# Designing a nanobody against a YCII-related domain protein

The target is a YCII-related domain-containing protein from Actinomycetes, and the sequence used here may be just one domain of it. The binding site combines an exposed helix, a glycine-rich strand and the loops nearby.

Target sequence: MPRFMGFVRMEEGIGTPPQALFDAMDAHIGERAAKGVFLDGGGLYGTEDAVNFVVRQGEVSRVDGPYAEAKEVVGGWAIMQYDTLEEAVADQREFAELHAKYWPEATVVATLRQISTGPEAPGD

Starting nanobody (VHH, 125 residues): EVQLVESGGGVVQPGGSLRLSCAASGFTFDVLVSYWYRQAAGIERELIASIYNKDIAYYVDSVKGRFTISRDNSENTMYLQMNSLRAEDTGLYYCAKRTRQPNPDVYFGQYTTYWGQGTLVTVSS

Predicted starting complex, target first:
Amino acid sequence: MPRFMGFVRMEEGIGTPPQALFDAMDAHIGERAAKGVFLDGGGLYGTEDAVNFVVRQGEVSRVDGPYAEAKEVVGGWAIMQYDTLEEAVADQREFAELHAKYWPEATVVATLRQISTGPEAPGD
Amino acid sequence: EVQLVESGGGVVQPGGSLRLSCAASGFTFDVLVSYWYRQAAGIERELIASIYNKDIAYYVDSVKGRFTISRDNSENTMYLQMNSLRAEDTGLYYCAKRTRQPNPDVYFGQYTTYWGQGTLVTVSS
């Protein structure tokens, strides 16, 4: 079954979602977890303790957080499975609409990317 | 502290029935979803049944119509009624429960899955 990674991206320092949004996300995620659609997920801490290794022209350098103000960060992640991309998109749209409804003042990006699983070769 | 304890496993003949129980204690946050998983030798653990809320159940195709997940009224004990058992149903059966707890430092809070120790089901003649 095709798997997808979801991200919620936002400006660092955007604040805490309203309780009504948390409750709606719990209902959305809980039902999908029970259906075997939502496989795993969670939130990420802010970037204060983030570690980055930048590789450029064969050299590795380390650049740690916190990120610059107004930089986009990933606040949450999910791994999900669906029979089709169309189903995944429909659920991601519904998830985004919860934000529009319960946290209209926030700007967040609910990104959906398919996880590469490639066809499994016979005998591999 | 959180504990999940499975019981009711054993040896049965094909076509037989078993009822598994999962006794839960120590949860300080609401449980979002409860699950039954099984693991056959040499195969990764697979989800077979789940219950959301107190009465919305889901099943994988291989057990649908043969297995029934349920809870008691207190919701401290979850059951898996297994009927028309087949040799391929042999394995170690785990209950699991997923919670979400608030964490002001993370966007979604924290999701945690708790697992029992498993109870062995053997279907053989």

All structures and binding outcomes here are computed predictions, with no measurements behind them. Numbering runs sequentially along each chain and follows no antibody scheme.

In the starting model, the binder's CDR1 and CDR2 rest against the target helix around G30 and A34. CDR3 reaches across target residues L39 to Y45 and places aromatic side chains against target V8 and M25. Each variant is made from the current lead, meaning the best design so far, and is compared with it. Substitutions always refer to the binder.

1. Q110L reduces predicted binding. This CDR3 glutamine has no persistent target contact in the starting design, yet with leucine the nanobody can no longer be placed reliably on the target. The contacts do not explain the loss.

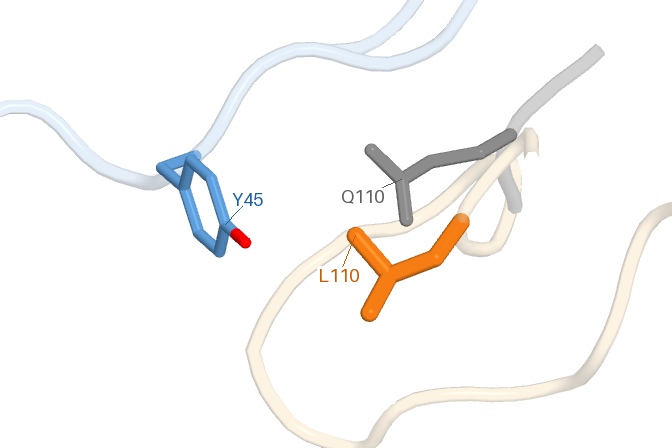
Q110L is shown near target Y45, with the old side chain in gray, the new one in orange and the target in blue. These views use one predicted model apiece and draw its polar contacts as dashes; some don't hold up in repeat predictions, and the text doesn't count them.

2. R100I underperforms in silico. In CDR3, R100 lies against target D26 and forms a salt bridge with it. Isoleucine is short and uncharged, so losing that pairing is a plausible cause, although the variant's pose is too uncertain to inspect.

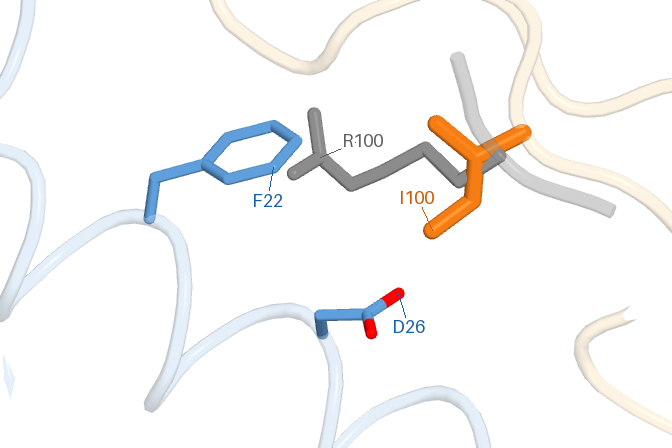
R100I is shown with target F22 and D26.

3. Y58R is expected to reduce affinity. The CDR2 tyrosine rests on target A34 and K35, at the end of the helix, and no dependable pose emerges with arginine. A flat ring probably covers the alanine methyl and the lysine's hydrocarbon stem better than a flexible, charged chain does.

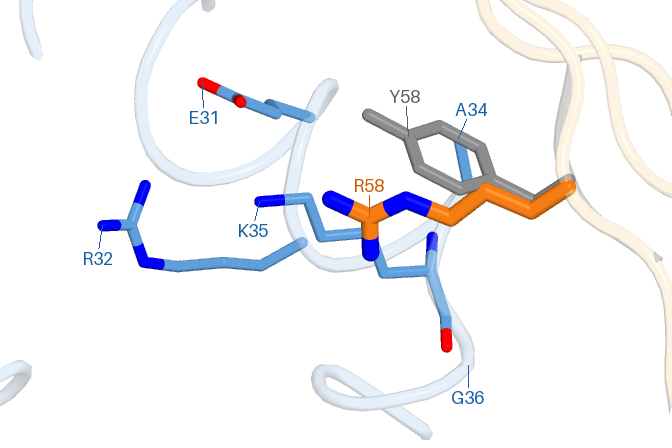
Y58R is overlaid on the earlier design's pose, beside target E31, R32, A34, K35 and G36.

4. With Y35N, predicted binding is weaker. Binder Y35, in CDR1, only grazes target A33, and the asparagine variant has no well-defined placement. So light a contact hardly explains the result; the ring may also support the nanobody's own binding surface.

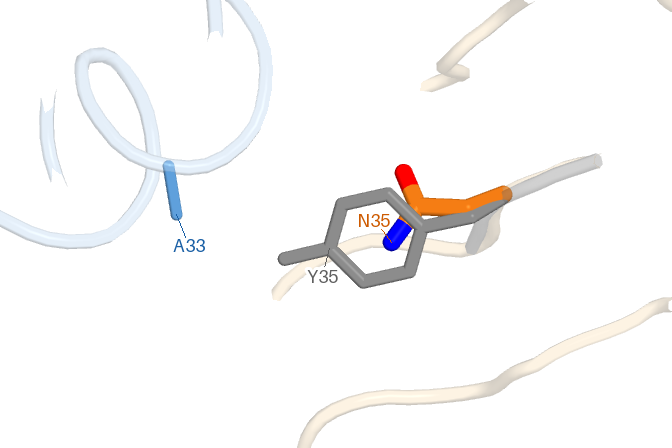
Y35N is superimposed on the earlier design's pose, next to target A33.

5. L32E lowers predicted affinity. This CDR1 leucine brushes target D26, so glutamate would bring a negative charge close to an acidic side chain. Repulsion is a reasonable inference, but there is no trustworthy model of the new complex to confirm it.

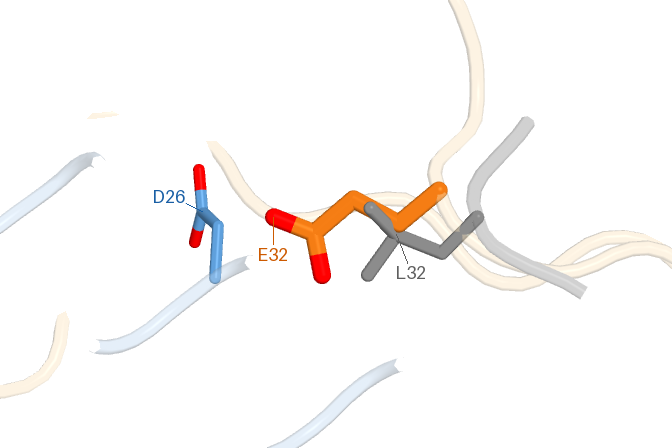
L32E is shown beside target D26.

6. Predicted binding is reduced by Y111N. In CDR3, Y111 hydrogen-bonds to target D26 and leans on target I29. Asparagine is polar but probably too short to do both jobs, and the variant's binding geometry is unresolved.

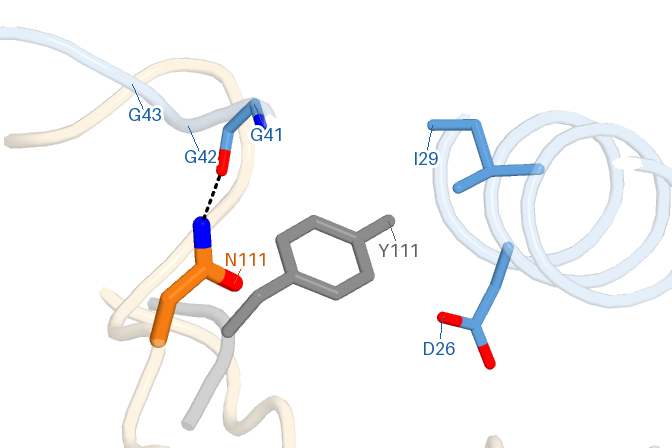
Y111N is shown with target D26, I29 and G41 to G43.

7. Y58K underperforms the current lead in silico. Like arginine, lysine removes the ring that covers target A34 and K35 and leaves the pose uncertain. A positive charge beside target K35 may add to the cost of the lost packing. The starting design remains the lead.

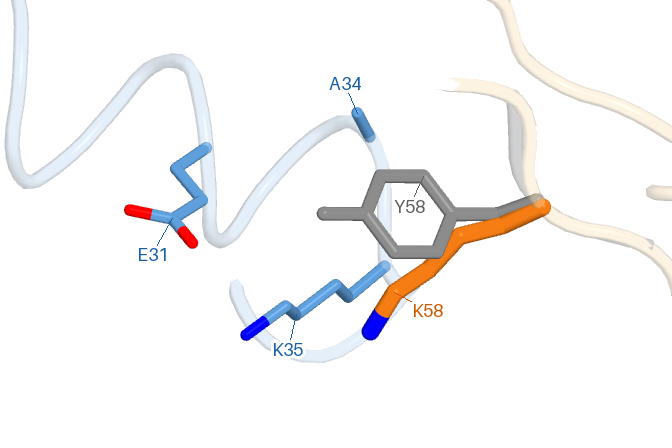
Y58K is laid onto the earlier design's pose, with target E31, A34 and K35.

8. Y52W improves predicted binding. The CDR2 tyrosine sits on target G30, E31 and A34, and tryptophan keeps those contacts while extending to target A27. Glycine and alanine leave this helix face fairly flat, which likely suits the broader indole ring. This variant becomes the current lead.

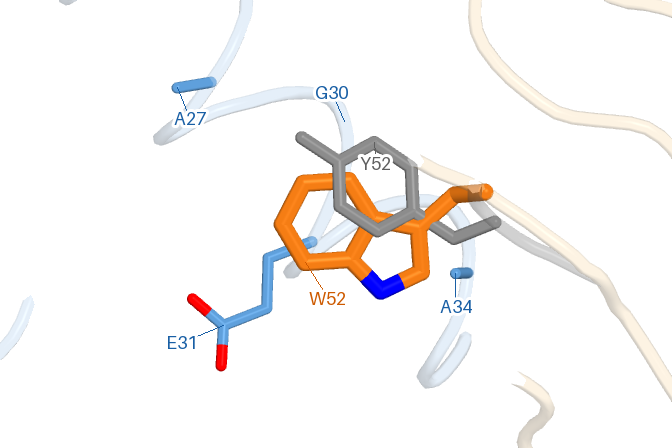
Y52W is shown against target A27, G30, E31 and A34.

9. P104S+F108Y leaves predicted binding essentially unchanged. In CDR3, position 104 only skims target T16 as either proline or serine. Binder Y108 keeps the phenylalanine's contacts with target V8, M25 and G76, trades G42, G43 and F95 for M10, P17 and G75, and hydrogen-bonds to target H99.

Neighboring binder Y107 leaves target V8 and P17 and gains hydrogen bonds to target E12 and the backbones of G13 and L44. Gains and losses may cancel in this rearrangement, and the pair is not carried forward.

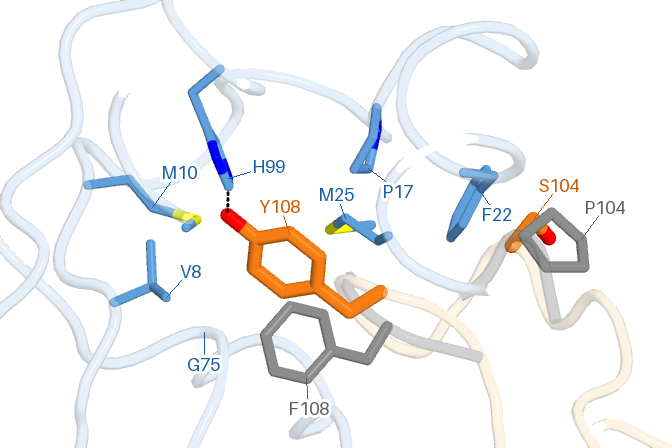
P104S+F108Y is shown with target residues including V8, M10, P17, M25 and H99.

10. Y58H makes predicted binding much weaker. Histidine is aromatic, but smaller and more polar than tyrosine, and the variant finds no convincing pose. Together with the arginine and lysine results, this suggests that target A34 and K35 favor tyrosine's larger nonpolar face. The contacts do not say why this drop is so large.

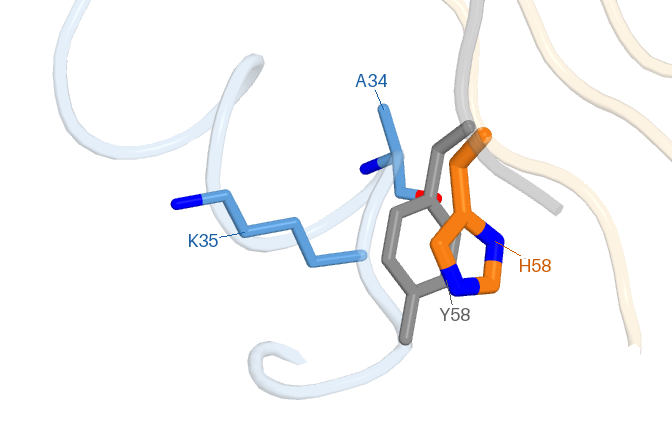
Y58H is shown beside target A34 and K35.

11. P102R+F108Y outperforms the current lead in silico. Binder P102 has no lasting target contact, whereas arginine at this CDR3 position hydrogen-bonds to target T16 and the backbone of P17 and lies against target F22. Binder Y108 again bonds to target H99, and binder Y107 to the backbone of target G13.

Since F108Y gives no net gain alongside P104S, the arginine's reach may matter here, but neither substitution is tested alone. Both are carried forward.

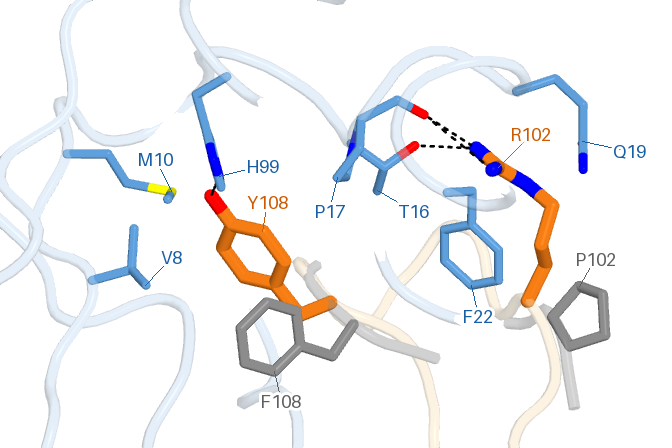
P102R+F108Y is shown with target V8, M10, T16, P17, Q19, F22 and H99.

12. V106A is expected to enhance affinity. The CDR3 valine touches target G43, L44 and Y45, while alanine retains only Y45. Elsewhere, binder Y35 gains a hydrogen bond to the backbone of target A33, binder W52 shifts from target A27 toward A34, and binder R100 loses a bond to the backbone of target F22. The smaller side chain may let the whole nanobody settle more comfortably, and A106 joins the lead.

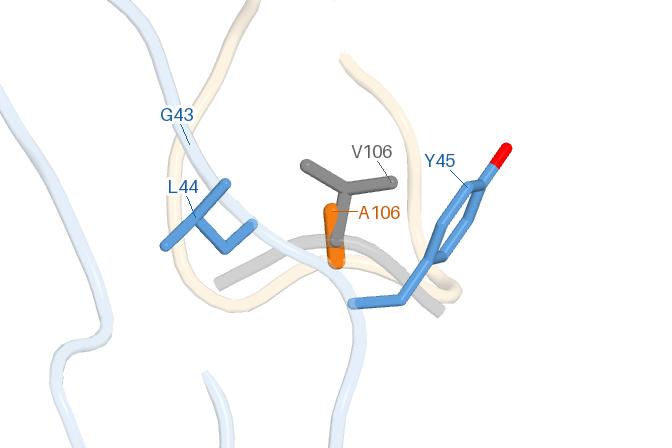
V106A is shown with target G43, L44 and Y45.

13. Predicted binding is weaker with T113W. Threonine at this CDR3 position makes no consistent target contact, and even tryptophan only just reaches target L39. Small packing shifts elsewhere offer no clear explanation, though a large hydrophobic ring with so little to cover is unlikely to help.

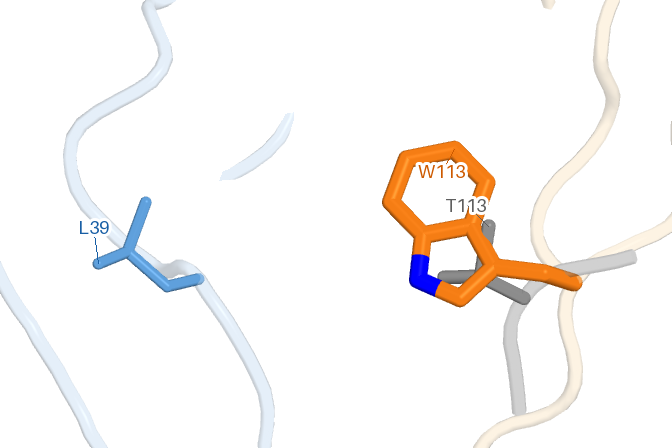
T113W is shown near target L39.

14. D105N makes no appreciable difference to predicted binding. Aspartate and asparagine both rest against target Y45, which suggests that this CDR3 contact does not depend on the negative charge. The current lead keeps D105.

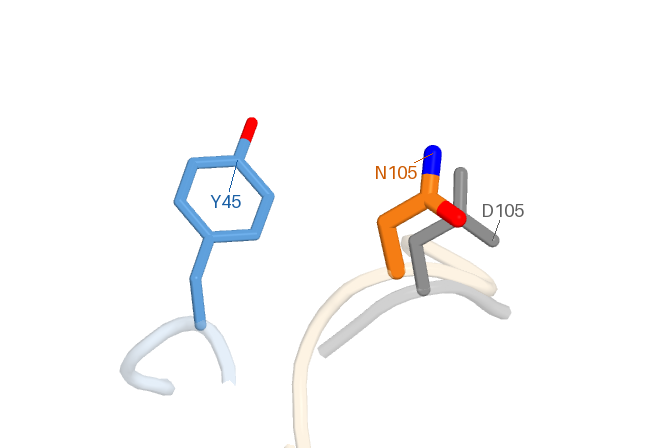
D105N is shown against target Y45.

15. Y107P reduces predicted binding. In the current lead, this CDR3 tyrosine contacts target M10, I14, Y45, G46, V73 and G75, hydrogen-bonds to target E12 and the G13 backbone, and pairs its own backbone with that of target L44. Proline touches only target T16. It has no aromatic ring, hydroxyl or backbone NH, so lost packing and lost hydrogen bonds probably both contribute.

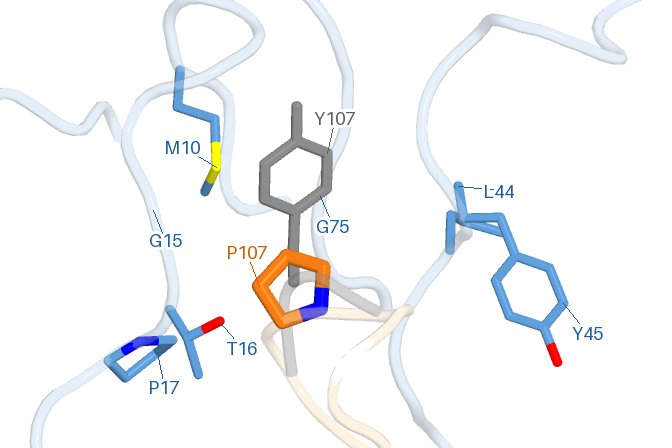
Y107P is shown with target residues including M10, T16, L44, Y45 and G75.

16. Y111M is expected to reduce affinity. Binder Y111 now bonds to target D26 and lies against target I29 and F38, of which methionine keeps only F38. The bond from binder Y35 to target A33 also disappears. A flexible hydrophobic chain seems unable to replace a ring with a polar tip.

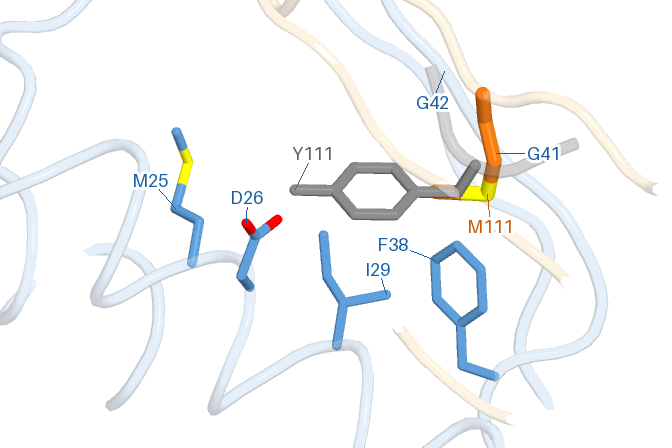
Y111M is shown with target M25, D26, I29, F38, G41 and G42.

17. Y111F underperforms by a wide margin in silico. Phenylalanine preserves the contacts with target I29 and F38 and adds G41 and G42, but it cannot hydrogen-bond to target D26. Binder Y35 also loses its hold on target A33.

Only the hydroxyl has been removed, so it appears important, in keeping with the other substitutions at this position. Why phenylalanine fares worse than methionine is unclear from the contacts.

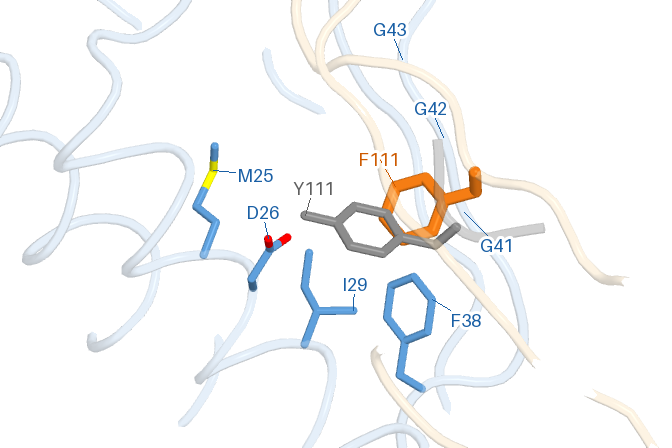
Y111F is shown with target M25, D26, I29, F38 and G41 to G43.

18. With G109K, predicted binding is stronger. The CDR3 glycine makes a backbone hydrogen bond to target G43. Lysine keeps it, lies along target F22 and D26, and forms a salt bridge with that aspartate. Binder Y111 also gains a backbone bond to target G41, while binder R100 gives up its packing against D26 but keeps its salt bridge. A hydrocarbon stem with a positive tip plausibly suits these adjacent aromatic and acidic residues, and the substitution is kept.

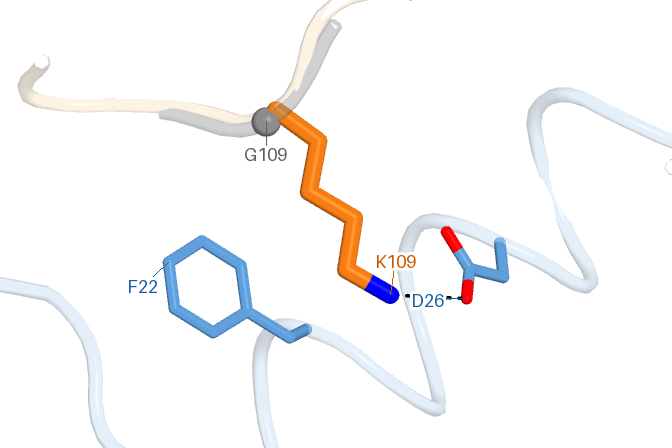
G109K is shown beside target F22 and D26.

The best design overall is variant 18, which carries Y52W+P102R+V106A+F108Y+G109K. Its predicted binding is far stronger than that of the starting nanobody, and its interface is modelled with confidence.

Final sequence: EVQLVESGGGVVQPGGSLRLSCAASGFTFDVLVSYWYRQAAGIERELIASIWNKDIAYYVDSVKGRFTISRDNSENTMYLQMNSLRAEDTGLYYCAKRTRQRNPDAYYKQYTTYWGQGTLVTVSS

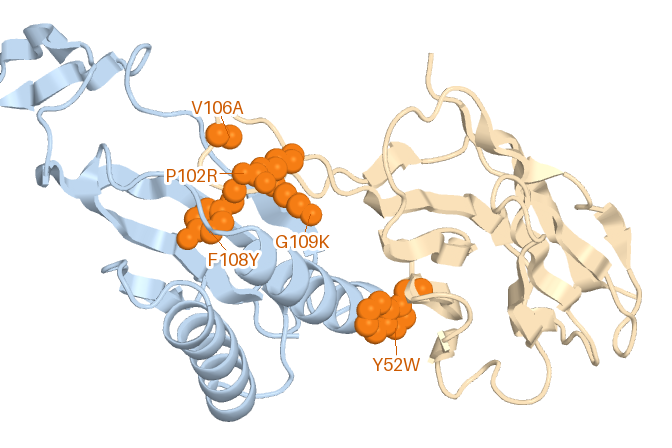
The whole final complex is shown with the target in pale blue, the binder in pale orange and the side chains that differ from the start as orange spheres.

On the target helix, the predictions favor broad aromatic side chains from CDR2: tryptophan at binder position 52 over target A27 to A34, and tyrosine at 58 against target A34 and K35. Around target D26 they favor positive charges and hydrogen-bond donors, supplied by binder R100, K109 and the hydroxyl of Y111.

CDR3 carries most of the interface. Its tyrosines at 107 and 108 combine nonpolar packing with hydrogen bonds to target E12 and H99, and its backbone pairs with target G41, G43 and L44. Alanine is preferred to valine at binder position 106, and arginine at 102, introduced together with Y108, reaches target Q19 and F22 in the final model. Binder position 105 accepts either aspartate or asparagine.

The predictions argue against replacing binder Y58 or Y111, even with other rings such as histidine at 58 or phenylalanine at 111. They also disfavor an acid at binder position 32 or isoleucine at 100, both near target D26, along with proline at 107 and added hydrophobic bulk at 110 or 113. Binder Y35 and Q110 are best retained: they have little or no contact at the start, but both hydrogen-bond to the target backbone in the final model.